# Design review: a minibinder for a DUF6504 protein

The target was a DUF6504 domain-containing protein from a Bacillota bacterium.

Target sequence: MVEKIDEPVDVMAAFFGGRLVPRLFKWHGRRYAVKEVTSMWTDLEGQFRRYFYAVTTDAPNLYELVFSTKDLRWLLIKIYFD

Starting binder: MDDDDDDDDDDYIKEFIEEFLKEVVKILKEEGSINDELLREVFSLAEQMSAEVKKQKSNGRVAMGSIRFKGFIFFLFI

Here is the predicted structure of the unmutated complex.
């Protein structure tokens, strides 16, 4: 089961070794600690790259996040339910 | 300087920055790169970042703060 969210979220991320990785995000007043990034991919929105992350957290679902280099904003775009 | 809207945002920002600092310290401890003097430096950088984030939010924009330390750049996007 998949739910489309497409909502902005606040994010803490770390950049190390040429890679930006989300570590924590906040959505609807709840904090989600990123446990593992299970998939990463990119696309282009015009001339600006977007970075996508499928993450597990301390909650049971899989969360799909995107970082836009155009506006430096993060969105939660999908939740995957088991 | 504080508006009513900014008061709630200030509390939220403070809480998120505290969680950010906990994560930064955790990562730096795993690298074996933290002691009391370095911890004080990280807190000082975090205070500077907090002031900058609050200033950006008071201008009505999405805010970004960062700390560069030990080959990491730790970002906060609010």
């Amino acid at each position: 089961m998949v739910e489309k969210i497409d909502e902005p979220v606040d994010v803490m991320a770390a950049f190390f070794g040429g890679r930006l990785v989300p570590r924590l995000f906040k959505w609807h007043g709840r904090r989600y600690a990123v446990k593992e990034v299970t998939s990463m991919w990119t696309d282009l929105e015009g001339q600006f790259r977007r970075y996508f992350y499928a993450v597990t957290t301390d909650a049971p679902n899989l969360y799909e996040l995107v970082f836009s280099t155009k506006d430096l904003r993060w969105l939660l775009i999908k939740i995957y339910f088991d | 300087m504080d508006d009513d809207d900014d008061d709630d945002d200030d509390d939220y920002i403070k809480e998120f920055i505290e969680e950010f600092l906990k994560e930064v310290v955790k990562i730096l401890k795993e690298e074996g790169s933290i002691n009391d003097e370095l911890l004080r430096e990280v807190f000082s950088l975090a205070e500077q970042m907090s002031a900058e984030v609050k200033k950006q939010k008071s201008n009505g924009r999405v805010a970004m703060g960062s700390i560069r330390f030990k080959g990491f750049i730790f970002f906060l996007f609010i």

All structures and effects on binding described here were computed, and none has been tested experimentally.

## 1. I78->V

The binder's last residue, I78, ended its second strand and rested against target D10. When I78->V was put into the binder, predicted affinity rose, and this became the best design so far.

Valine kept the D10 contact, and binder E19 gained a salt bridge to target R31. A smaller branched side chain apparently sufficed at this strand end, though the cause of the gain was unclear.

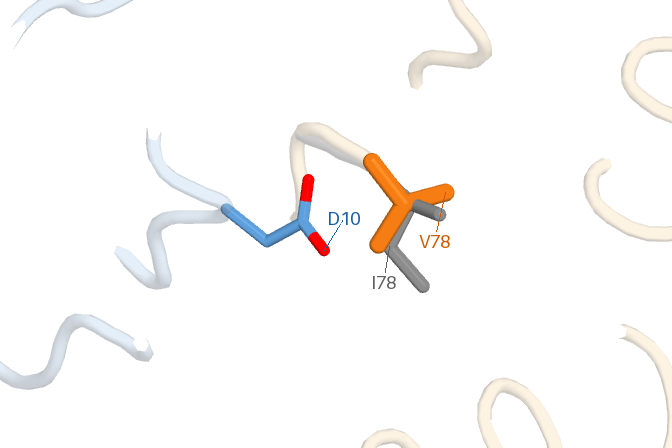
I78->V beside target D10, with the old side chain in gray, the new one in orange and target residues in blue. Only one of the repeated predictions is pictured each time, with dashes for its possible hydrogen bonds; the discussion ignores those that don't recur across predictions.

## 2. E23->L + F75->Y + F77->Q

E23, on the binder's first helix, touched target M12 and formed a salt bridge with target R23. On the strand, F75 and F77 made backbone hydrogen bonds to target A13 and V11, respectively. F75's ring lay against target F15 and L20, and F77's against F67 and W74. The binder was altered by E23->L + F75->Y + F77->Q, and its predicted grip loosened greatly.

No reliable binding pose emerged. Removing a charge pair and adding polar groups at hydrophobic contacts could both have hurt, but their effects could not be separated.

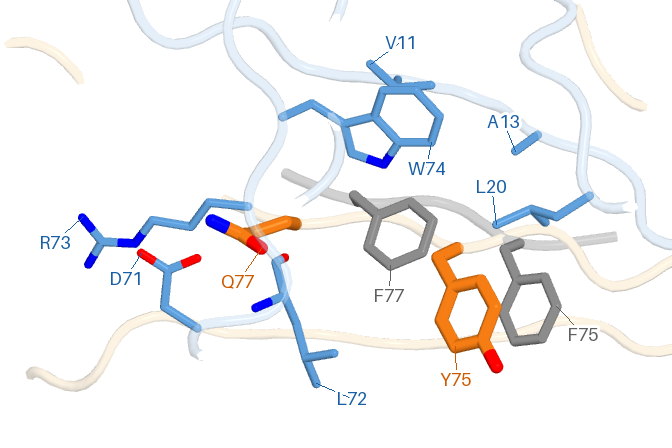
F77->Q and F75->Y laid onto the earlier design's pose, near target V11, A13, L20 and W74.

## 3. F72->M

Binder F72, on the same strand, leaned against target F16. Modeling gave reason to expect that F72->M made binding much weaker.

The candidate could not be placed confidently on the target. Methionine is hydrophobic but flexible, so this contact probably needed a flat, rigid ring.

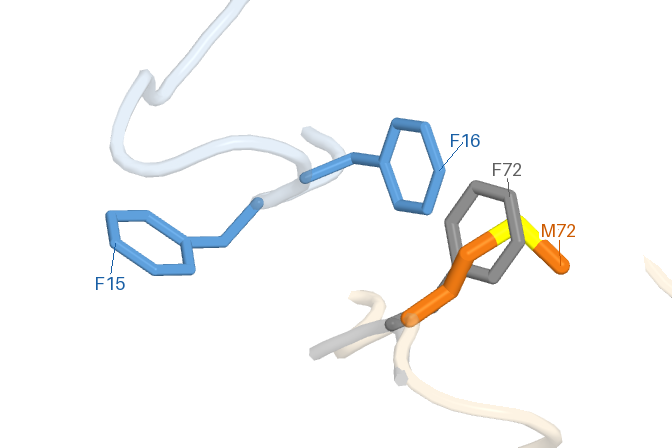
F72->M near target F15 and F16.

## 4. S58->R + V62->K + F77->Y

S58, in the binder's second helix, had no consistent target contact. Loop residue V62 touched target R73, and F77 sat against target F67 and W74. With S58->R + V62->K + F77->Y introduced, predicted affinity rose, and all three substitutions were carried forward.

R58 made no lasting contact either, K62 still touched target R73, and Y77 preserved the ring contacts and the backbone bond to target V11. Binder E19 lost its salt bridge to target R31. Tyrosine seemed to fit because it remained aromatic, but no single substitution could be credited.

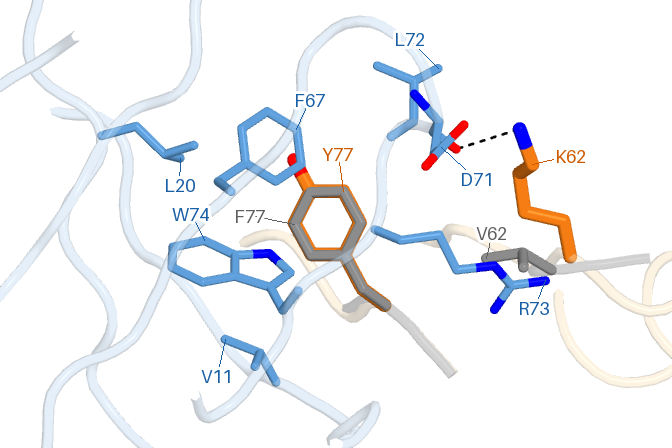
F77->Y and V62->K with target V11, F67, R73 and W74.

## 5. I27->L

I27, on the binder's first helix, lay against target R23. For the I27->L variant, the interface was predicted to bind worse than that of the best design so far.

Leucine only grazed target A14 and R23. Target K26 also lost its contact with binder F16 and a salt bridge with binder E19. Isoleucine, which branches closer to the backbone, may have fitted the arginine's hydrocarbon stem more snugly.

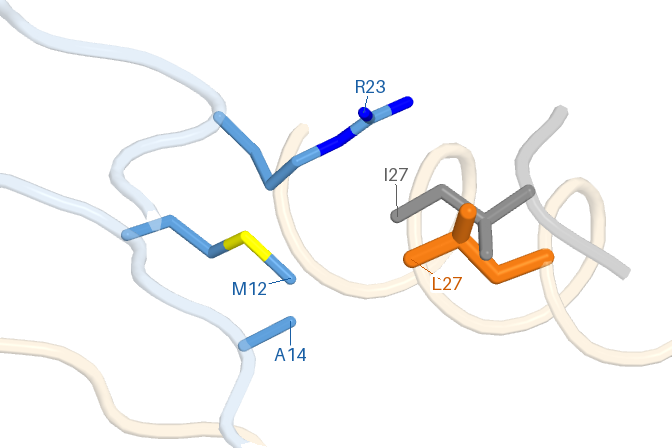
I27->L near target M12, A14 and R23.

## 6. F16->L

Binder F16 reached from the first helix to target D10, V11, L24 and K26. The models suggested that F16->L rendered the binder less potent at binding the target.

Leucine kept target D10 and K26 but lost V11 and L24. The larger ring was probably needed to reach these hydrophobic residues.

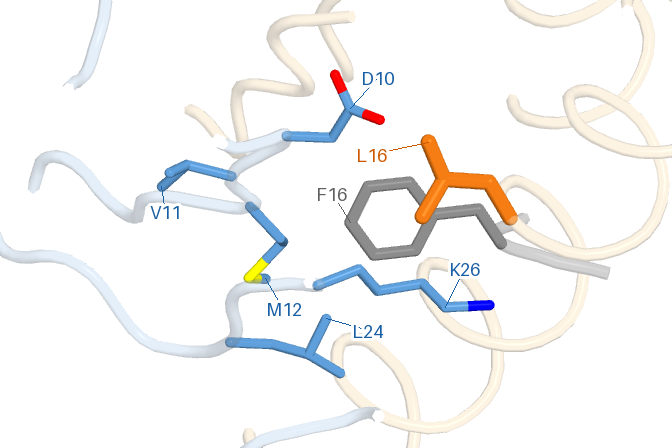
F16->L among target D10, V11, M12, L24 and K26.

## 7. I73->T

Binder strand residue I73 met target F15 through both a backbone hydrogen bond and its side chain. When I73->T was put in, predicted affinity roughly held, and the substitution was not adopted.

Threonine kept the backbone bond but gave up the side-chain contact. Binder Y77 gained packing against target V11, while the salt bridge from binder E19 to target K26 disappeared. Threonine is beta-branched like isoleucine and suits strands, so backbone pairing may have mattered more here than hydrophobic contact.

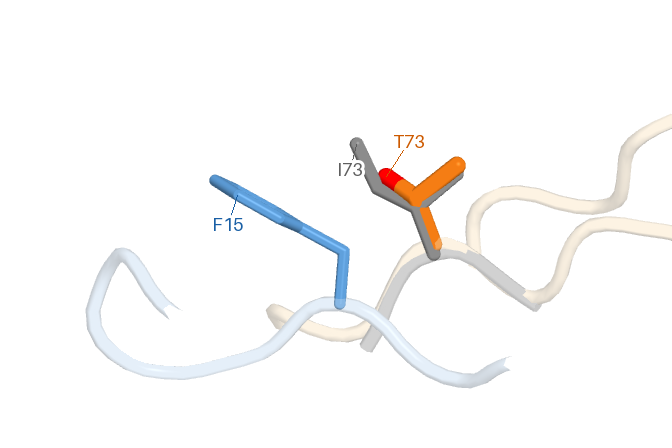
I73->T beside target F15.

## 8. I73->Y

This candidate again changed I73, the binder residue paired with target F15. The binder was altered by I73->Y, which sharply loosened its modeled grip.

Tyrosine retained both the backbone bond and side-chain contact with target F15, but binder F75 no longer touched that residue. The salt bridge from binder E19 to target K26 was lost too, although threonine had shed it without penalty. The bulky ring more likely disturbed the neighboring packing.

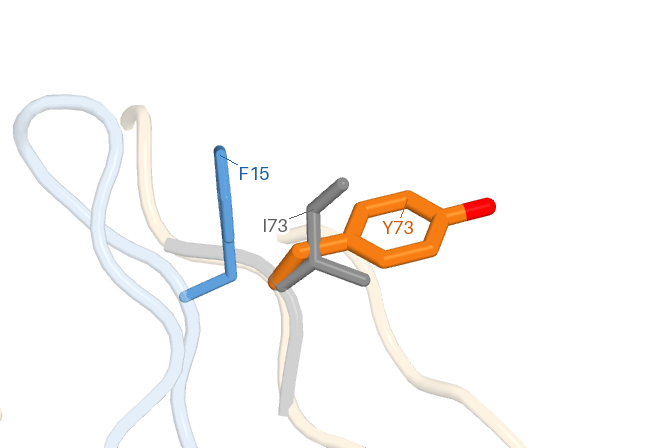
I73->Y beside target F15.

## 9. E23->R + F72->Y + I73->V

Binder E23 touched target M12 and paired with target R23, while binder F72 and I73 contacted target F16 and F15, respectively. There was reason to expect that E23->R + F72->Y + I73->V made binding far weaker.

Modeling found no dependable pose. Replacing the salt bridge with facing arginines was a plausible cause, though the strand substitutions may have contributed.

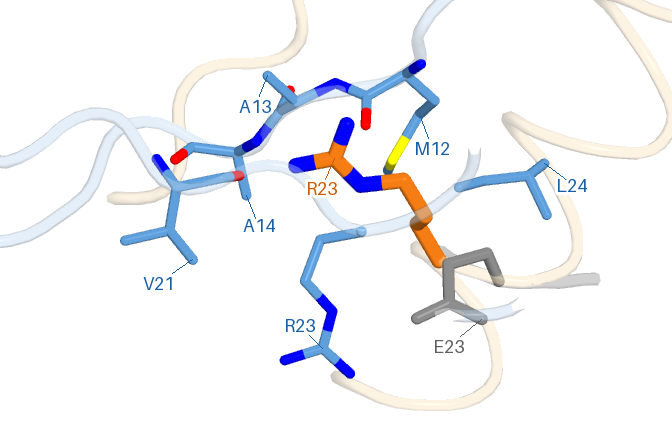
E23->R laid onto the earlier design's pose, near target M12, R23 and L24.

## 10. F72->S

The ring of binder F72 still rested on target F16. With F72->S introduced, computed affinity fell steeply.

Serine scarcely reached target F15 and F16. Together with the methionine result, this suggested that the site needed a broad aromatic surface.

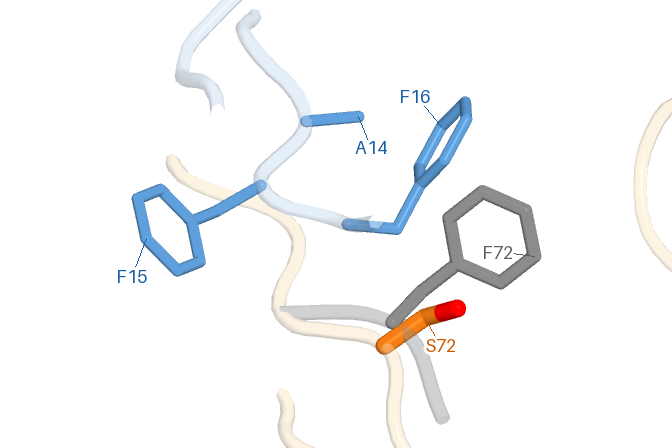
F72->S near target A14, F15 and F16.

## 11. S33->L

S33 sat in a binder loop without any regular target contact. For the S33->L variant, the interface was predicted to bind better, making it the best design so far.

Leucine also stayed clear of the target, so the contacts did not explain the gain. An effect on the binder's own fold was possible.

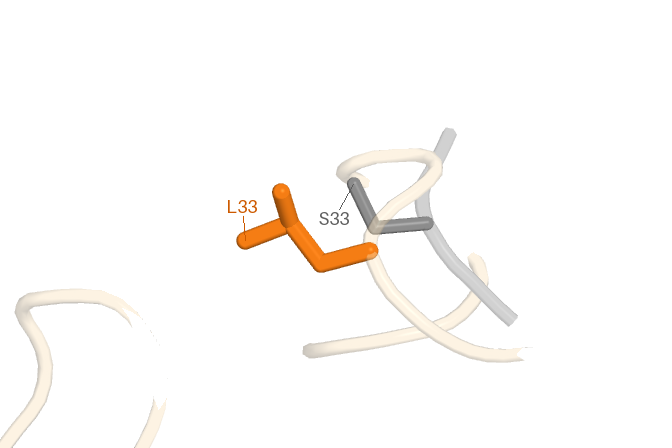
S33->L, with no target residue close enough to be drawn.

## 12. E23->I + I27->V + I73->V

Binder E23 now touched target M12 and L24 alongside its salt bridge to target R23. Binder I27 also met R23, and I73 met target F15. The models suggested that E23->I + I27->V + I73->V left the binder far less potent than the best design so far.

The salt bridge vanished, I23 only brushed target M12 and L24, and V27 hardly reached target R23. V73 kept just its backbone bond, while binder E19 gained contact with target L24. Since threonine had been tolerated at 73, the weakened hold around target R23 was the likelier cause.

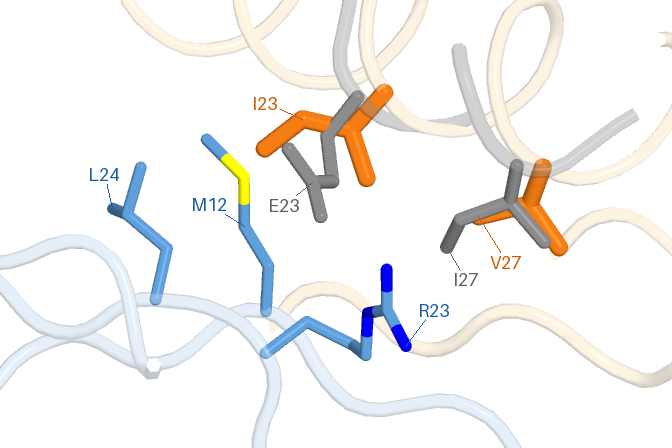
E23->I and I27->V near target M12, R23 and L24.

## 13. K22->A + V24->A + F72->W

On the binder's first helix, K22 had no persistent target contact and V24 only skimmed target M12. Binder F72 lay against target F16. When K22->A + V24->A + F72->W went in, predicted affinity rose, and all three were kept.

The alanines changed little at the interface, whereas W72 covered target A14 as well as F16. Its larger ring offered a plausible explanation, but helix-favoring alanines could also have helped, and none was tried alone.

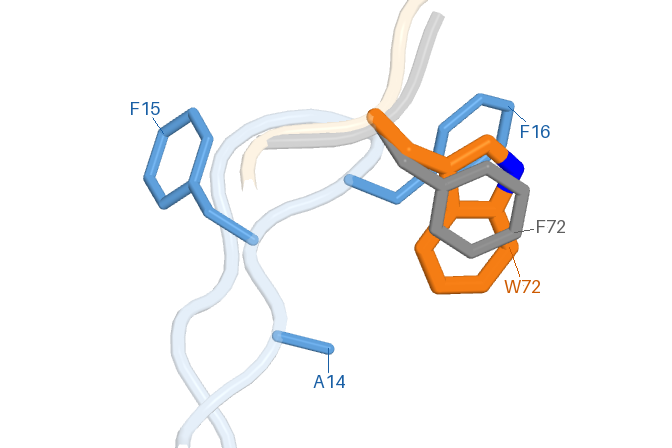
F72->W with target A14, F15 and F16.

## 14. K62->E + F74->L + Y77->L

Binder K62 touched target R73 despite their like charges. Binder F74 covered target M12 and A14, and Y77 lay against target F67 and W74. The binder was altered by K62->E + F74->L + Y77->L, and its predicted grip became much looser.

No convincing pose was found. Glutamate might have complemented target R73, but any benefit was probably outweighed by losing the strand's aromatic rings.

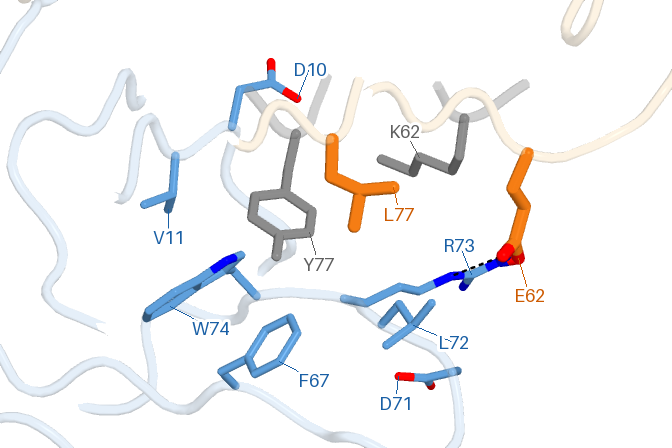
Y77->L and K62->E near target V11, F67, R73 and W74.

## 15. E19->V + E23->D + W72->F

Binder E19 formed a salt bridge with target K26 and touched R31. Binder E23 paired with target R23, and W72 covered target A14 and F16. There was reason to expect that E19->V + E23->D + W72->F weakened binding severely.

The pose was too uncertain to read contacts from. Phenylalanine had served at 72 before, so suspicion fell mainly on the helix: valine removed a charge, aspartate shortened another's reach, and both favor helices less than glutamate does.

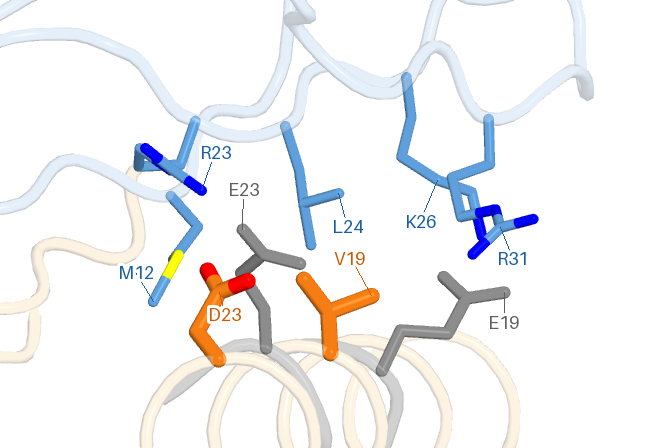
E23->D and E19->V laid onto the earlier design's pose, near target R23, K26 and R31.

## 16. F75->I

Binder F75 hydrogen-bonded to the backbone of target A13 and packed against target F15 and L20. With F75->I introduced, predicted affinity held about steady, and the substitution was not adopted.

Isoleucine kept the backbone bond but lost the side-chain contacts, while binder Y77 gained packing against target V11. As at 73, a strand-favoring residue may have been enough.

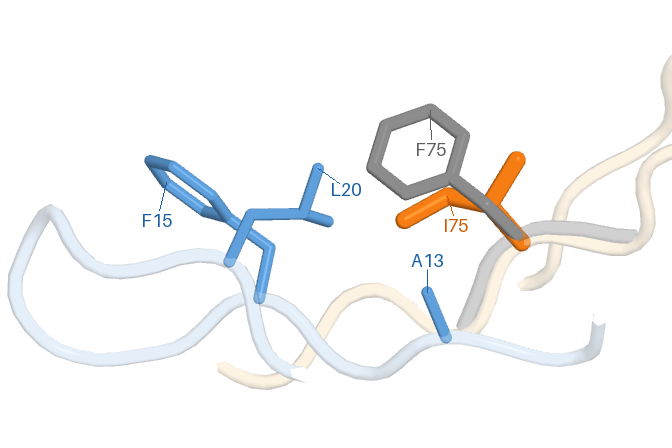
F75->I near target A13, F15 and L20.

## The resulting design and what the predictions favored

Candidate 13 was the best overall, with a confidently modeled interface and far better predicted binding than the start. It carried K22->A + V24->A + S33->L + S58->R + V62->K + F72->W + F77->Y + I78->V.

Final binder: MDDDDDDDDDDYIKEFIEEFLAEAVKILKEEGLINDELLREVFSLAEQMSAEVKKQKRNGRKAMGSIRFKGWIFFLYV

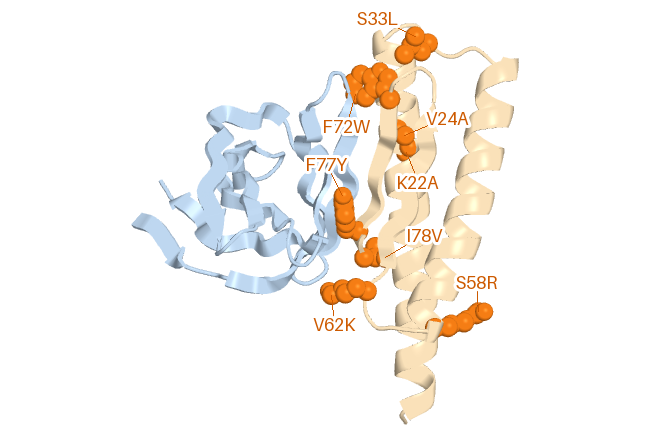
The final complex, with the target in pale blue, the binder in pale orange and side chains that differ from the start as orange spheres.

The predictions favored a binder strand whose positions 73, 75 and 77 paired by backbone with target F15, A13 and V11. They favored tryptophan or phenylalanine at 72 against target F16, and valine over isoleucine at 78. Rings at 74, over target M12 and A14, and at 77, against target F67 and W74, appeared worth keeping, though they were removed only in combinations. Positions 73 and 75 tolerated threonine and isoleucine, respectively.

On the binder's helix, the predictions favored F16 reaching target V11 and L24, with I27 and E23 meeting target R23. Every candidate that replaced E23 fared much worse, although each carried other substitutions. Binder E19 lay by target K26 and R31, but its salt bridges came and went. Binder Y12, hydrogen-bonded to target D10, and F20, against target M12, were never varied.

The models argued against methionine or serine at binder position 72, a bulky ring at 73, leucine at 16 or 27 and, less certainly, giving up the glutamate that faced target R23.